# Reading an antibody interface with a Serratia toxin

The target, a toxin from Serratia: MKQTEMPAFRLTPQAQQDLLAIRHFTIEHWGQAQSRRYLEQLREVMQHLADMPEAGKAHFHDLGEEIRSFPYASHRIYYRSRPAGITVLAILHQAMVPHRHLEQQL

The starting binder, an antibody Fv: VH: QVQLVQSGAEVKKPGSSVKVSCKASGYTSDIGILHWVRQAPGQGLEWMGIIDTFLDYTYYNQRFKGRVTITADESTSTAYMELSSLRSEDTAVYYCARTNDDIIVIAYWGQGTLVTVSS VL: DIVMTQTPLSLSVTPGQPASISCRSSQSLLPSNGNNWLHWYLQKPGQSPQLLIYKVSNRYSGVPDRFSGSGSGTDFTLKISRVEAEDVGVYYCMQRGDTPLTFGQGTKLEIK

The two are predicted to dock like this:
């Protein structure tokens, strides 16, 4: 089957926790149908990043491991590359990204 | 809290496939985030894969080389694991295991399904 | 794959005595921002596994306070302050710091 050869994304436990929190929030504020649609869109973005890992903004963090980020709607997806896709590390609301000082430090 | 009831034991020939079902019930009956884990007789636990039904996301242990397929039908609260091209070393008890959504950790386990593969 | 190595593999304990089980990972379980994804399970004879301790040191609901977990990085410990007859079974550590999820080989606890 062809899908076993395609790049894939993995979710860390933190990323799954982030996505579950997003689901609970979006159901509460937008209803179940809109929440499902938003999560489907996030999945499609994560698959696109698995297919094209260089699409996100590069950040260089601990141990020389390259972390990238990519915005979608009101969230930002943090991930790292793998030989056959990506690992999604976190998905944070953009208003909750407190790393401006980190971005100034090289 | 959450109960996971699996389909009954199966005896299979090498080269065939098996499909084990796992039905969720209780205060929440959604499949949610569910894993499959197997245990060969007298051996430890081996993770096979995950399905996250909120995202339509699956990921498999590469050790199975595309022989495993995990699906879910939320309308019947039932998940499935299919293992193809069976070998004698696939003889094991197969567990479905659901996460507790508050902590994102496997916390609820089905009773297990013995699959025996023999000539 | 991250290899989880448990010691001892077998433990025979007099009721009321303490027990300690070690779990070591082949790689640090720290993602860039924390190491919380090490869990302990008990499989009693003839039963499915049950969650005891999650994220290193948190007792799951209903787990007696005689169970405790500690550790970081690559070295983790499960302790039972006073072993009871109901504690018999096989204890597994499990990591989800990376995929695939992996279990230790198990520690069988028996009562002398």
């Amino acid at each position: 089957m062809k899908q076993t050869e395609m790049p894939a994304f993995r979710l860390t436990p933190q990323a799954q926790q982030d996505l579950l929190a997003i689901r609970h929030f979006t159901i509460e504020h937008w209803g179940q149908a809109q929440s499902r649609r938003y999560l489907e869109q996030l999945r499609e973005v994560m698959q696109h990043l698995a297919d094209m890992p260089e699409a996100g903004k590069a950040h260089f963090h601990d141990l020389g491991e390259e972390i990238r980020s990519f915005p979608y709607a009101s969230h930002r997806i943090y991930y790292r590359s793998r030989p056959a896709g990506i690992t999604v590390l976190a998905i944070l609301h953009q208003a909750m990204v407190p790393h401006r000082h980190l971005e100034q430090q090289l | 809290q959450v109960q996971l009831v699996q389909s009954g034991a199966e005896v299979k020939k090498p080269g065939s496939s098996v499909k084990v079902s796992c039905k969720a019930s209780g205060y929440t009956s959604d499949i949610g985030i569910l894993h499959w884990v197997r245990q060969a007789p007298g051996q430890g636990l081996e993770w096979m894969g995950i399905i996250d039904t909120f995202l339509d996301y699956t990921y498999y242990n590469q050790r199975f080389k595309g022989r495993v397929t995990i699906t879910a039908d939320e309308s019947t609260s039932t998940a499935y694991m299919e293992l193809s091209s069976l070998r004698s070393e696939d003889t094991a008890v197969y567990y479905c295991a659901r996460t507790n959504d508050d902590i994102i950790v496997i916390a609820y386990w089905g009773q297990g399904t013995l699959v025996t593969v023999s000539s | 794959d991250i290899v989880m190595t448990q010691t001892p593999l077998s433990l025979s304990v007099t009721p009321g005595q303490p027990a300690s089980i070690s779990c070591r990972s082949s790689q640090s379980l720290l993602p860039s921002n924390g190491n919380n994804w090490l869990h302990w399970y008990l499989q009693k004879p003839g039963q499915s596994p049950q969650l005891l301790i999650y994220k290193v040191s948190n007792r799951y609901s209903g787990v007696p306070d005689r169970f405790s977990g500690s550790g970081s990085g690559t070295d983790f410990t499960l302790k039972i302050s006073r072993v009871e007859a109901e504690d018999v079974g096989v204890y597994y550590c499990m990591q989800r710091g990376d995929t695939p999820l992996t279990f230790g080989q198990g520690t069988k606890l028996e009562i002398k």

The site spans a toxin strand carrying Phe9, Arg10 and Leu11, a helix presenting Pro13, Gln16, Leu20 and Arg23, and further helical residues, including Leu39 and Arg43.

Binder residues are marked VH or VL, and unmarked residues are the toxin's. Numbering is sequential along each chain. Each mutant is compared with its parent, the best design so far. All structures and changes in binding here come from computation, not measurement.

## Around the strand and the start of the helix

Problem: Does VH Tyr57 to Phe strengthen the binder's hold?

Solution: No, predicted binding gets weaker. The tyrosine lies against Phe9, Arg10 and Leu11 and hydrogen-bonds to the backbones of Phe9 and Leu11. The mutant cannot be placed reliably, but losing the hydroxyl may matter in this parent.

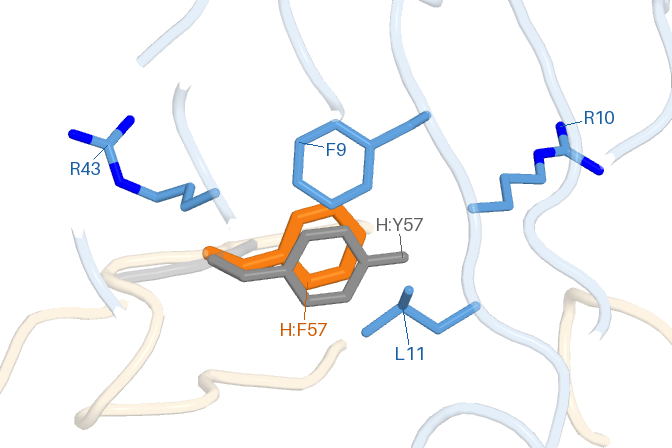
VH Tyr57 to Phe, with the old side chain gray, the new one orange, and toxin Phe9, Arg10, Leu11 and Arg43 blue. Dashes in these pictures mark polar contacts in a single prediction; the text counts only contacts that most of the models share.

Problem: If we swap VH Ile33 to Ser, does the binder hold on any differently?

Solution: Yes, its predicted grip loosens. Isoleucine rests against Gln16, and small, polar serine probably covers less of it, though the mutant's arrangement is uncertain.

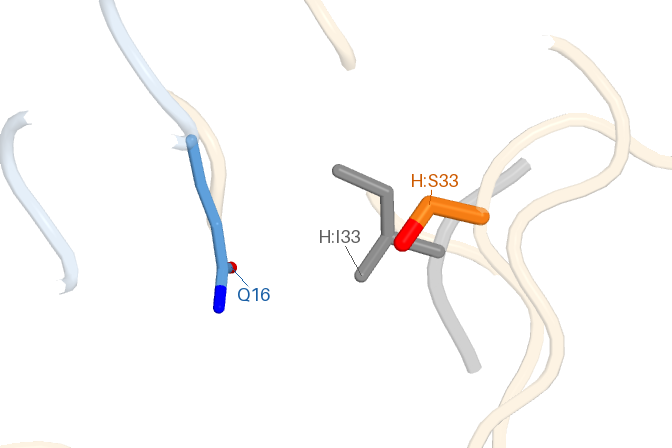
VH Ile33 to Ser, beside Gln16.

Problem: How does VL Trp37 to Lys look for binding?

Solution: Poor; computed binding deteriorates. This framework tryptophan meets Pro13. No dependable structure emerges, but flexible, charged lysine seems a poor substitute for an aromatic face against proline.

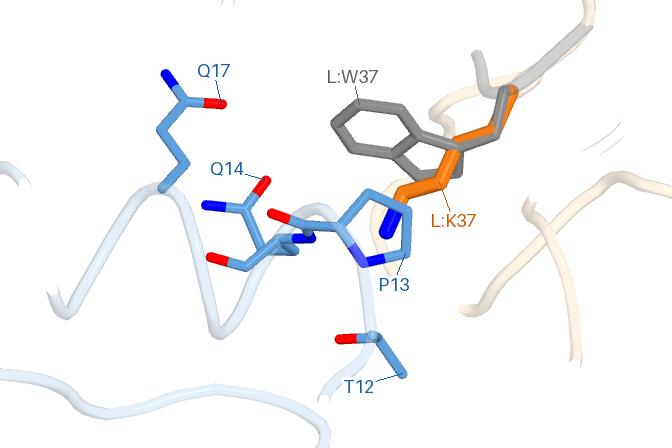
VL Trp37 to Lys, overlaid on the parent's pose near Pro13 and Gln17.

Problem: Would VH Tyr57 to Met be preferred over the parent?

Solution: No, the parent is predicted to bind better. Methionine's contacts are unresolved, but it offers the strand neither a flat ring nor a hydroxyl.

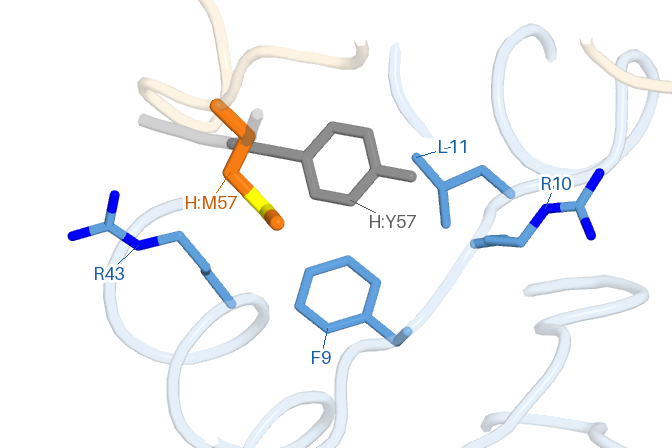
VH Tyr57 to Met, beside Phe9, Arg10 and Leu11.

Problem: VH Tyr59 to Gln: keep or toss?

Solution: Toss; modelled binding worsens. Tyrosine both leans on Arg10 and hydrogen-bonds to it. Glutamine can also hydrogen-bond, so the ring's surface or reach may be what is missed, although its placement is unclear.

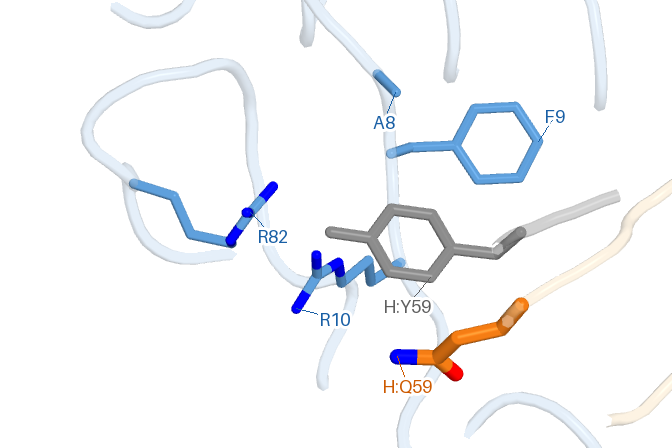
VH Tyr59 to Gln, near Ala8, Phe9 and Arg10.

Problem: Does VH Tyr57 to Glu tighten the hold?

Solution: No, binding is expected to weaken. There is no trustworthy pose to inspect, but a carboxylate would plausibly sit badly against nonpolar Phe9 and Leu11, despite nearby arginines.

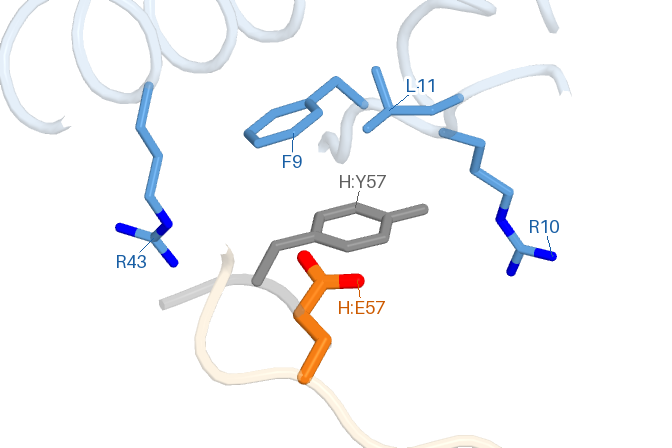
VH Tyr57 to Glu, with Phe9, Arg10, Leu11 and Arg43.

## CDR-L3

Problem: If we swap VL Gly97 to Leu, does the hold change?

Solution: Yes, the mutant is predicted to hold on far better, and it becomes the parent. Glycine has no steady toxin contact. Leucine grazes Pro13, while VH Leu55 gains packing against Arg43. So light a touch hardly explains the gain; perhaps replacing flexible glycine steadies the loop.

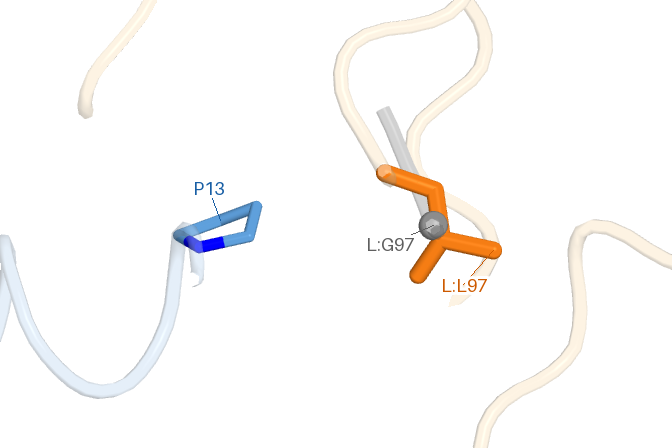
VL Gly97 to Leu, beside Pro13.

Problem: How does VL Asp98 to Tyr look?

Solution: Very poor; predicted binding deteriorates sharply. Aspartate forms a salt bridge with Arg10. The mutant's geometry is in doubt, but neutral tyrosine cannot supply that charge pairing, a likely cause.

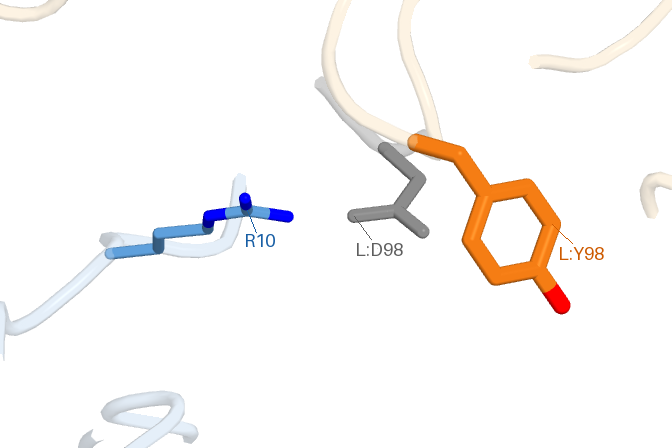
VL Asp98 to Tyr, beside Arg10.

## The VH loops along helix and strand

Problem: Would VH Asp101 to Thr be preferred for engaging the toxin?

Solution: No, the parent binds far better in the prediction. Aspartate sits against Leu20, which threonine might seem to suit. That contact does not explain the loss, and the mutant yields no reliable picture.

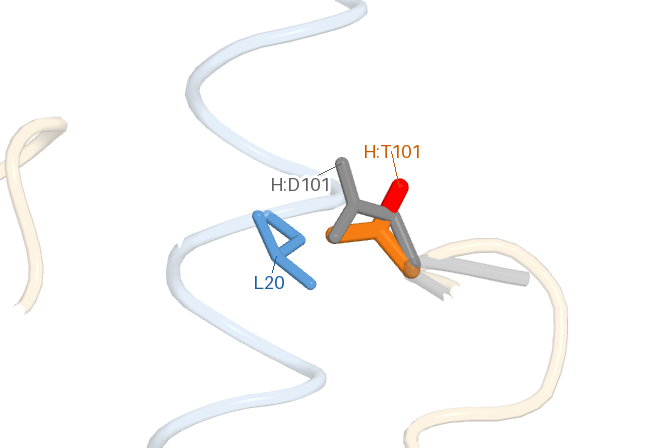
VH Asp101 to Thr, overlaid on the parent's pose near Leu20.

Problem: VH Tyr57 to Leu: keep or toss?

Solution: Toss; computed binding worsens greatly. In this parent, tyrosine contacts Phe9 and Leu11 and hydrogen-bonds to the Phe9 backbone. Leucine's position is unsettled, but hydrophobicity alone appears insufficient here.

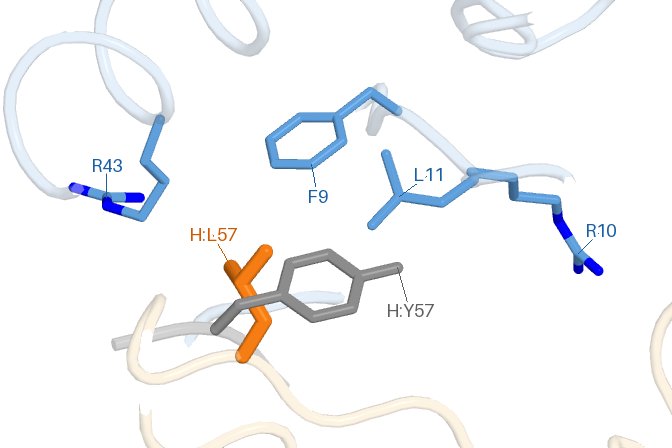
VH Tyr57 to Leu, beside Phe9, Arg10 and Leu11.

Problem: Does VH Ile104 to Leu strengthen binding?

Solution: No, predicted binding gets much weaker. Isoleucine fits against Gln17 and Leu20. Leucine has the same size but branches differently, so shape probably matters, though the new contacts cannot be assigned.

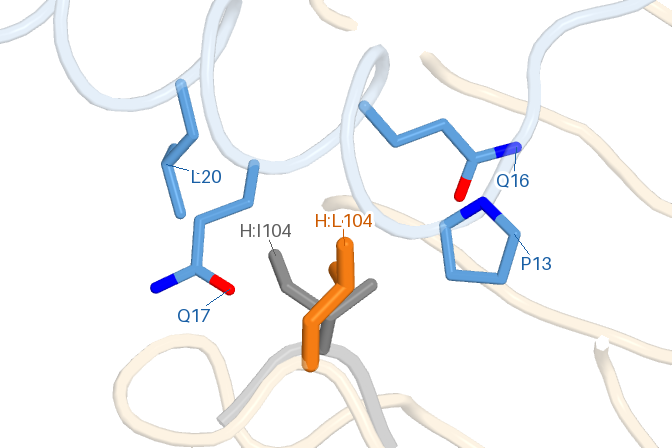
VH Ile104 to Leu, with Pro13, Gln16, Gln17 and Leu20.

Problem: If we swap VH Phe54 to Val, does the grip differ?

Solution: Yes, the binder is expected to lose much of its hold. Phenylalanine spans Leu20 and Arg23. Valine is presumably too short to do so, although no firm pose confirms this.

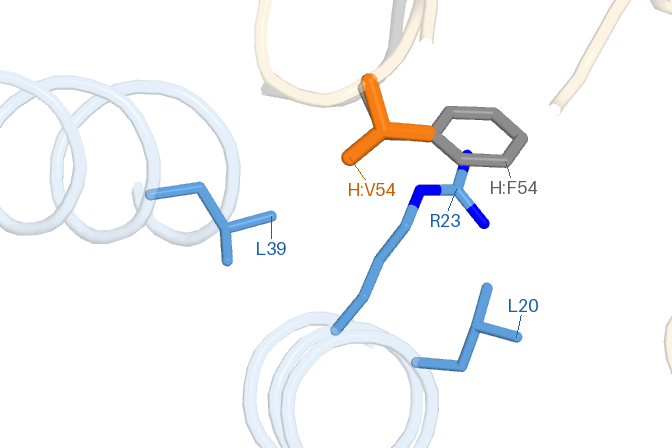
VH Phe54 to Val, with Leu20, Arg23 and Leu39.

Problem: How does VH Asp30 to Tyr look for binding?

Solution: Poor; modelled binding falls steeply. Aspartate only brushes Arg23, and the mutant complex is uncertain, so contacts say little. A bulky ring may be hard to accommodate here.

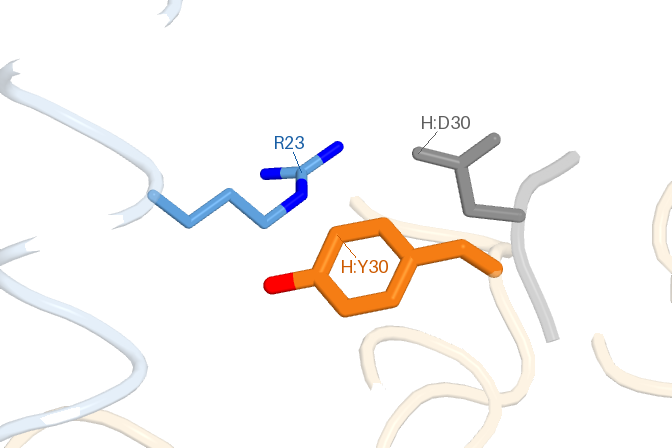
VH Asp30 to Tyr, beside Arg23.

## Around Gln16

Problem: Would VH Asp52 to Ile be preferred over the parent?

Solution: Yes, it is predicted to bind far better, and the edit is carried forward. A hydrogen bond to Gln16 gives way to packing against it. VH Phe54 gains contact with Leu19 and Leu39, and VH Asp30 forms a salt bridge with Arg23. Meanwhile, VH Ile33 leaves Gln16, and VL Asn33 loses a hydrogen bond to the Gln105 backbone. Burying a charge is costly, so removing one may let the loop settle against the helices.

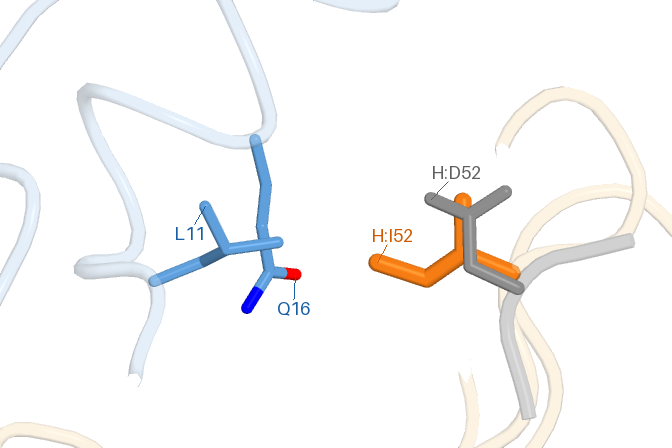
VH Asp52 to Ile, with Leu11 and Gln16.

Problem: VL Arg96 to Asn: keep or toss?

Solution: Keep; computed binding improves, making this the parent. Arginine hydrogen-bonds to Gln16, whereas asparagine just skims Pro13. VH Ile52 also loses its Gln16 contact, and VH Tyr59 leaves Met6 and Pro7. These losses do not explain the improvement, though shedding a long, charged side chain might ease crowding.

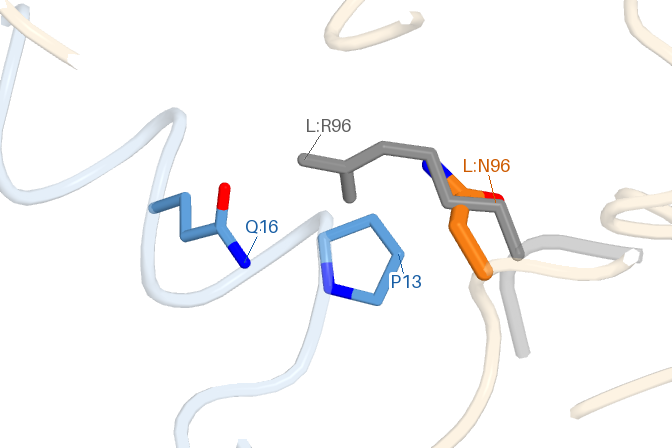
VL Arg96 to Asn, with Pro13 and Gln16.

## Beside Phe9 and Arg23

Problem: Does VH Tyr57 to Phe strengthen this parent's hold?

Solution: No, predicted binding stays roughly where it was, and the parent stands. Phenylalanine still meets Phe9 and Leu11 without the backbone hydrogen bond, while VH Phe54 loses contact with Leu39. The same edit hurts the starting design, so the intervening edits may make the hydroxyl dispensable.

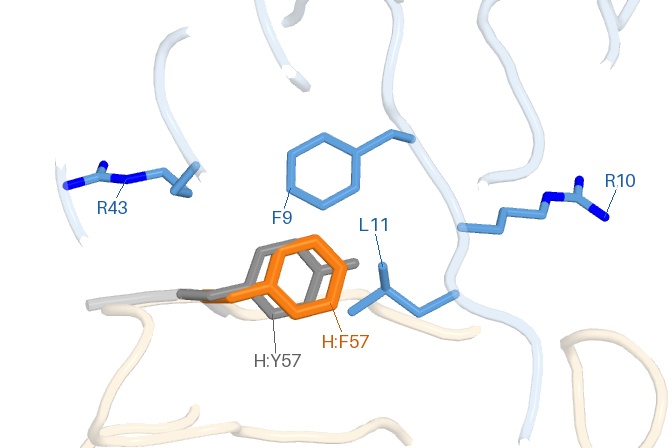
VH Tyr57 to Phe, beside Phe9, Arg10 and Leu11.

Problem: If we swap VH Tyr57 to Trp, does the binder hold on any differently?

Solution: Not really; the prediction is much as before, so tyrosine stays. Tryptophan also loses the hydrogen bond but covers Phe9 and Leu11, and VH Tyr59 gains contact with Phe9. An aromatic face appears to be the shared requirement.

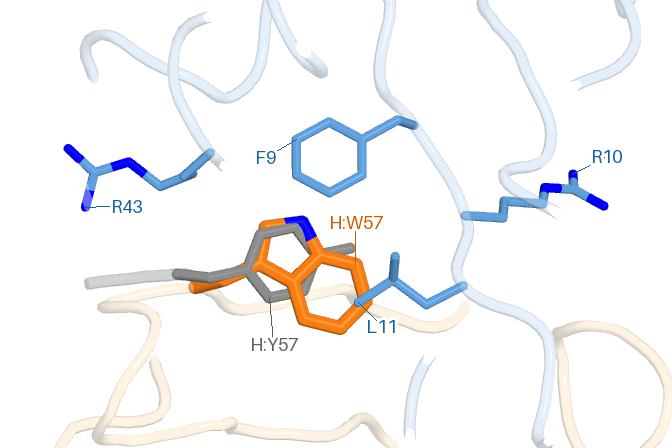
VH Tyr57 to Trp, beside Phe9, Arg10 and Leu11.

Problem: How does VH Asp30 to Gln look?

Solution: Unremarkable, with modelled binding about unchanged, so the edit is not kept. The salt bridge with Arg23 becomes a hydrogen bond, suggesting that a flexible, neutral partner can suffice.

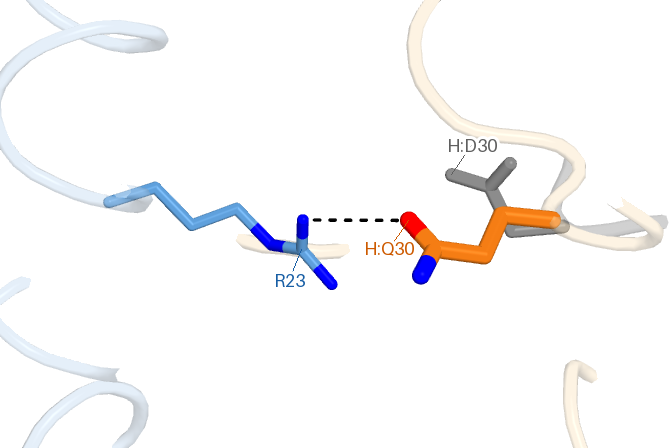
VH Asp30 to Gln, beside Arg23.

## What the toxin wants from a binder

The best design combines VL Gly97 to Leu, VH Asp52 to Ile and VL Arg96 to Asn. It is predicted to bind far better than the start, with a confidently modelled interface.

Its sequence: VH: QVQLVQSGAEVKKPGSSVKVSCKASGYTSDIGILHWVRQAPGQGLEWMGIIITFLDYTYYNQRFKGRVTITADESTSTAYMELSSLRSEDTAVYYCARTNDDIIVIAYWGQGTLVTVSS VL: DIVMTQTPLSLSVTPGQPASISCRSSQSLLPSNGNNWLHWYLQKPGQSPQLLIYKVSNRYSGVPDRFSGSGSGTDFTLKISRVEAEDVGVYYCMQNLDTPLTFGQGTKLEIK

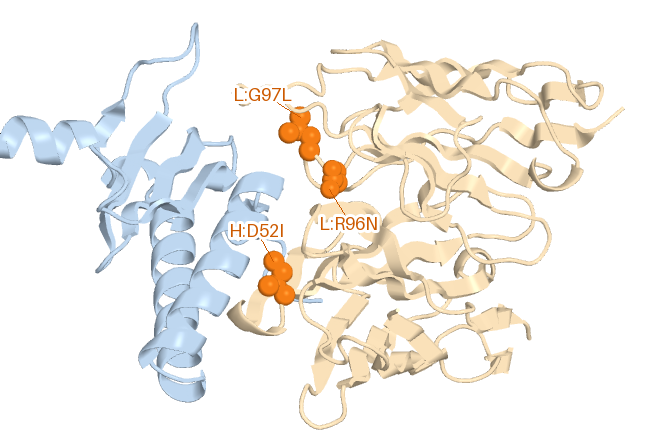
The final complex, with the toxin pale blue, the binder pale orange, and side chains that differ from the start as orange spheres.

Along the strand, the predictions favor an aromatic ring at VH 57 against Phe9 and Leu11, with VH Tyr59 and acidic VL Asp98 engaging Arg10. On the helices, they favor well-fitted nonpolar surfaces: VH Phe54 across Leu19, Leu20 and Leu39, VH Ile33 against Leu20, and VH Ile104 and VL Trp37 at Pro13. Arg23 accepts aspartate or glutamine at VH 30. VH Leu55 and VH Asp56 engage Arg43 in the model, though no mutant tests them.

The predictions also favor isoleucine at VH 52, asparagine at VL 96 and leucine at VL 97, despite little direct contact in the final complex. They disfavor trading the interface's aromatic rings for nonaromatic side chains, putting tyrosine at VH 30 or VL 98, and even modest-looking edits such as VH Ile104 to Leu or VH Asp101 to Thr.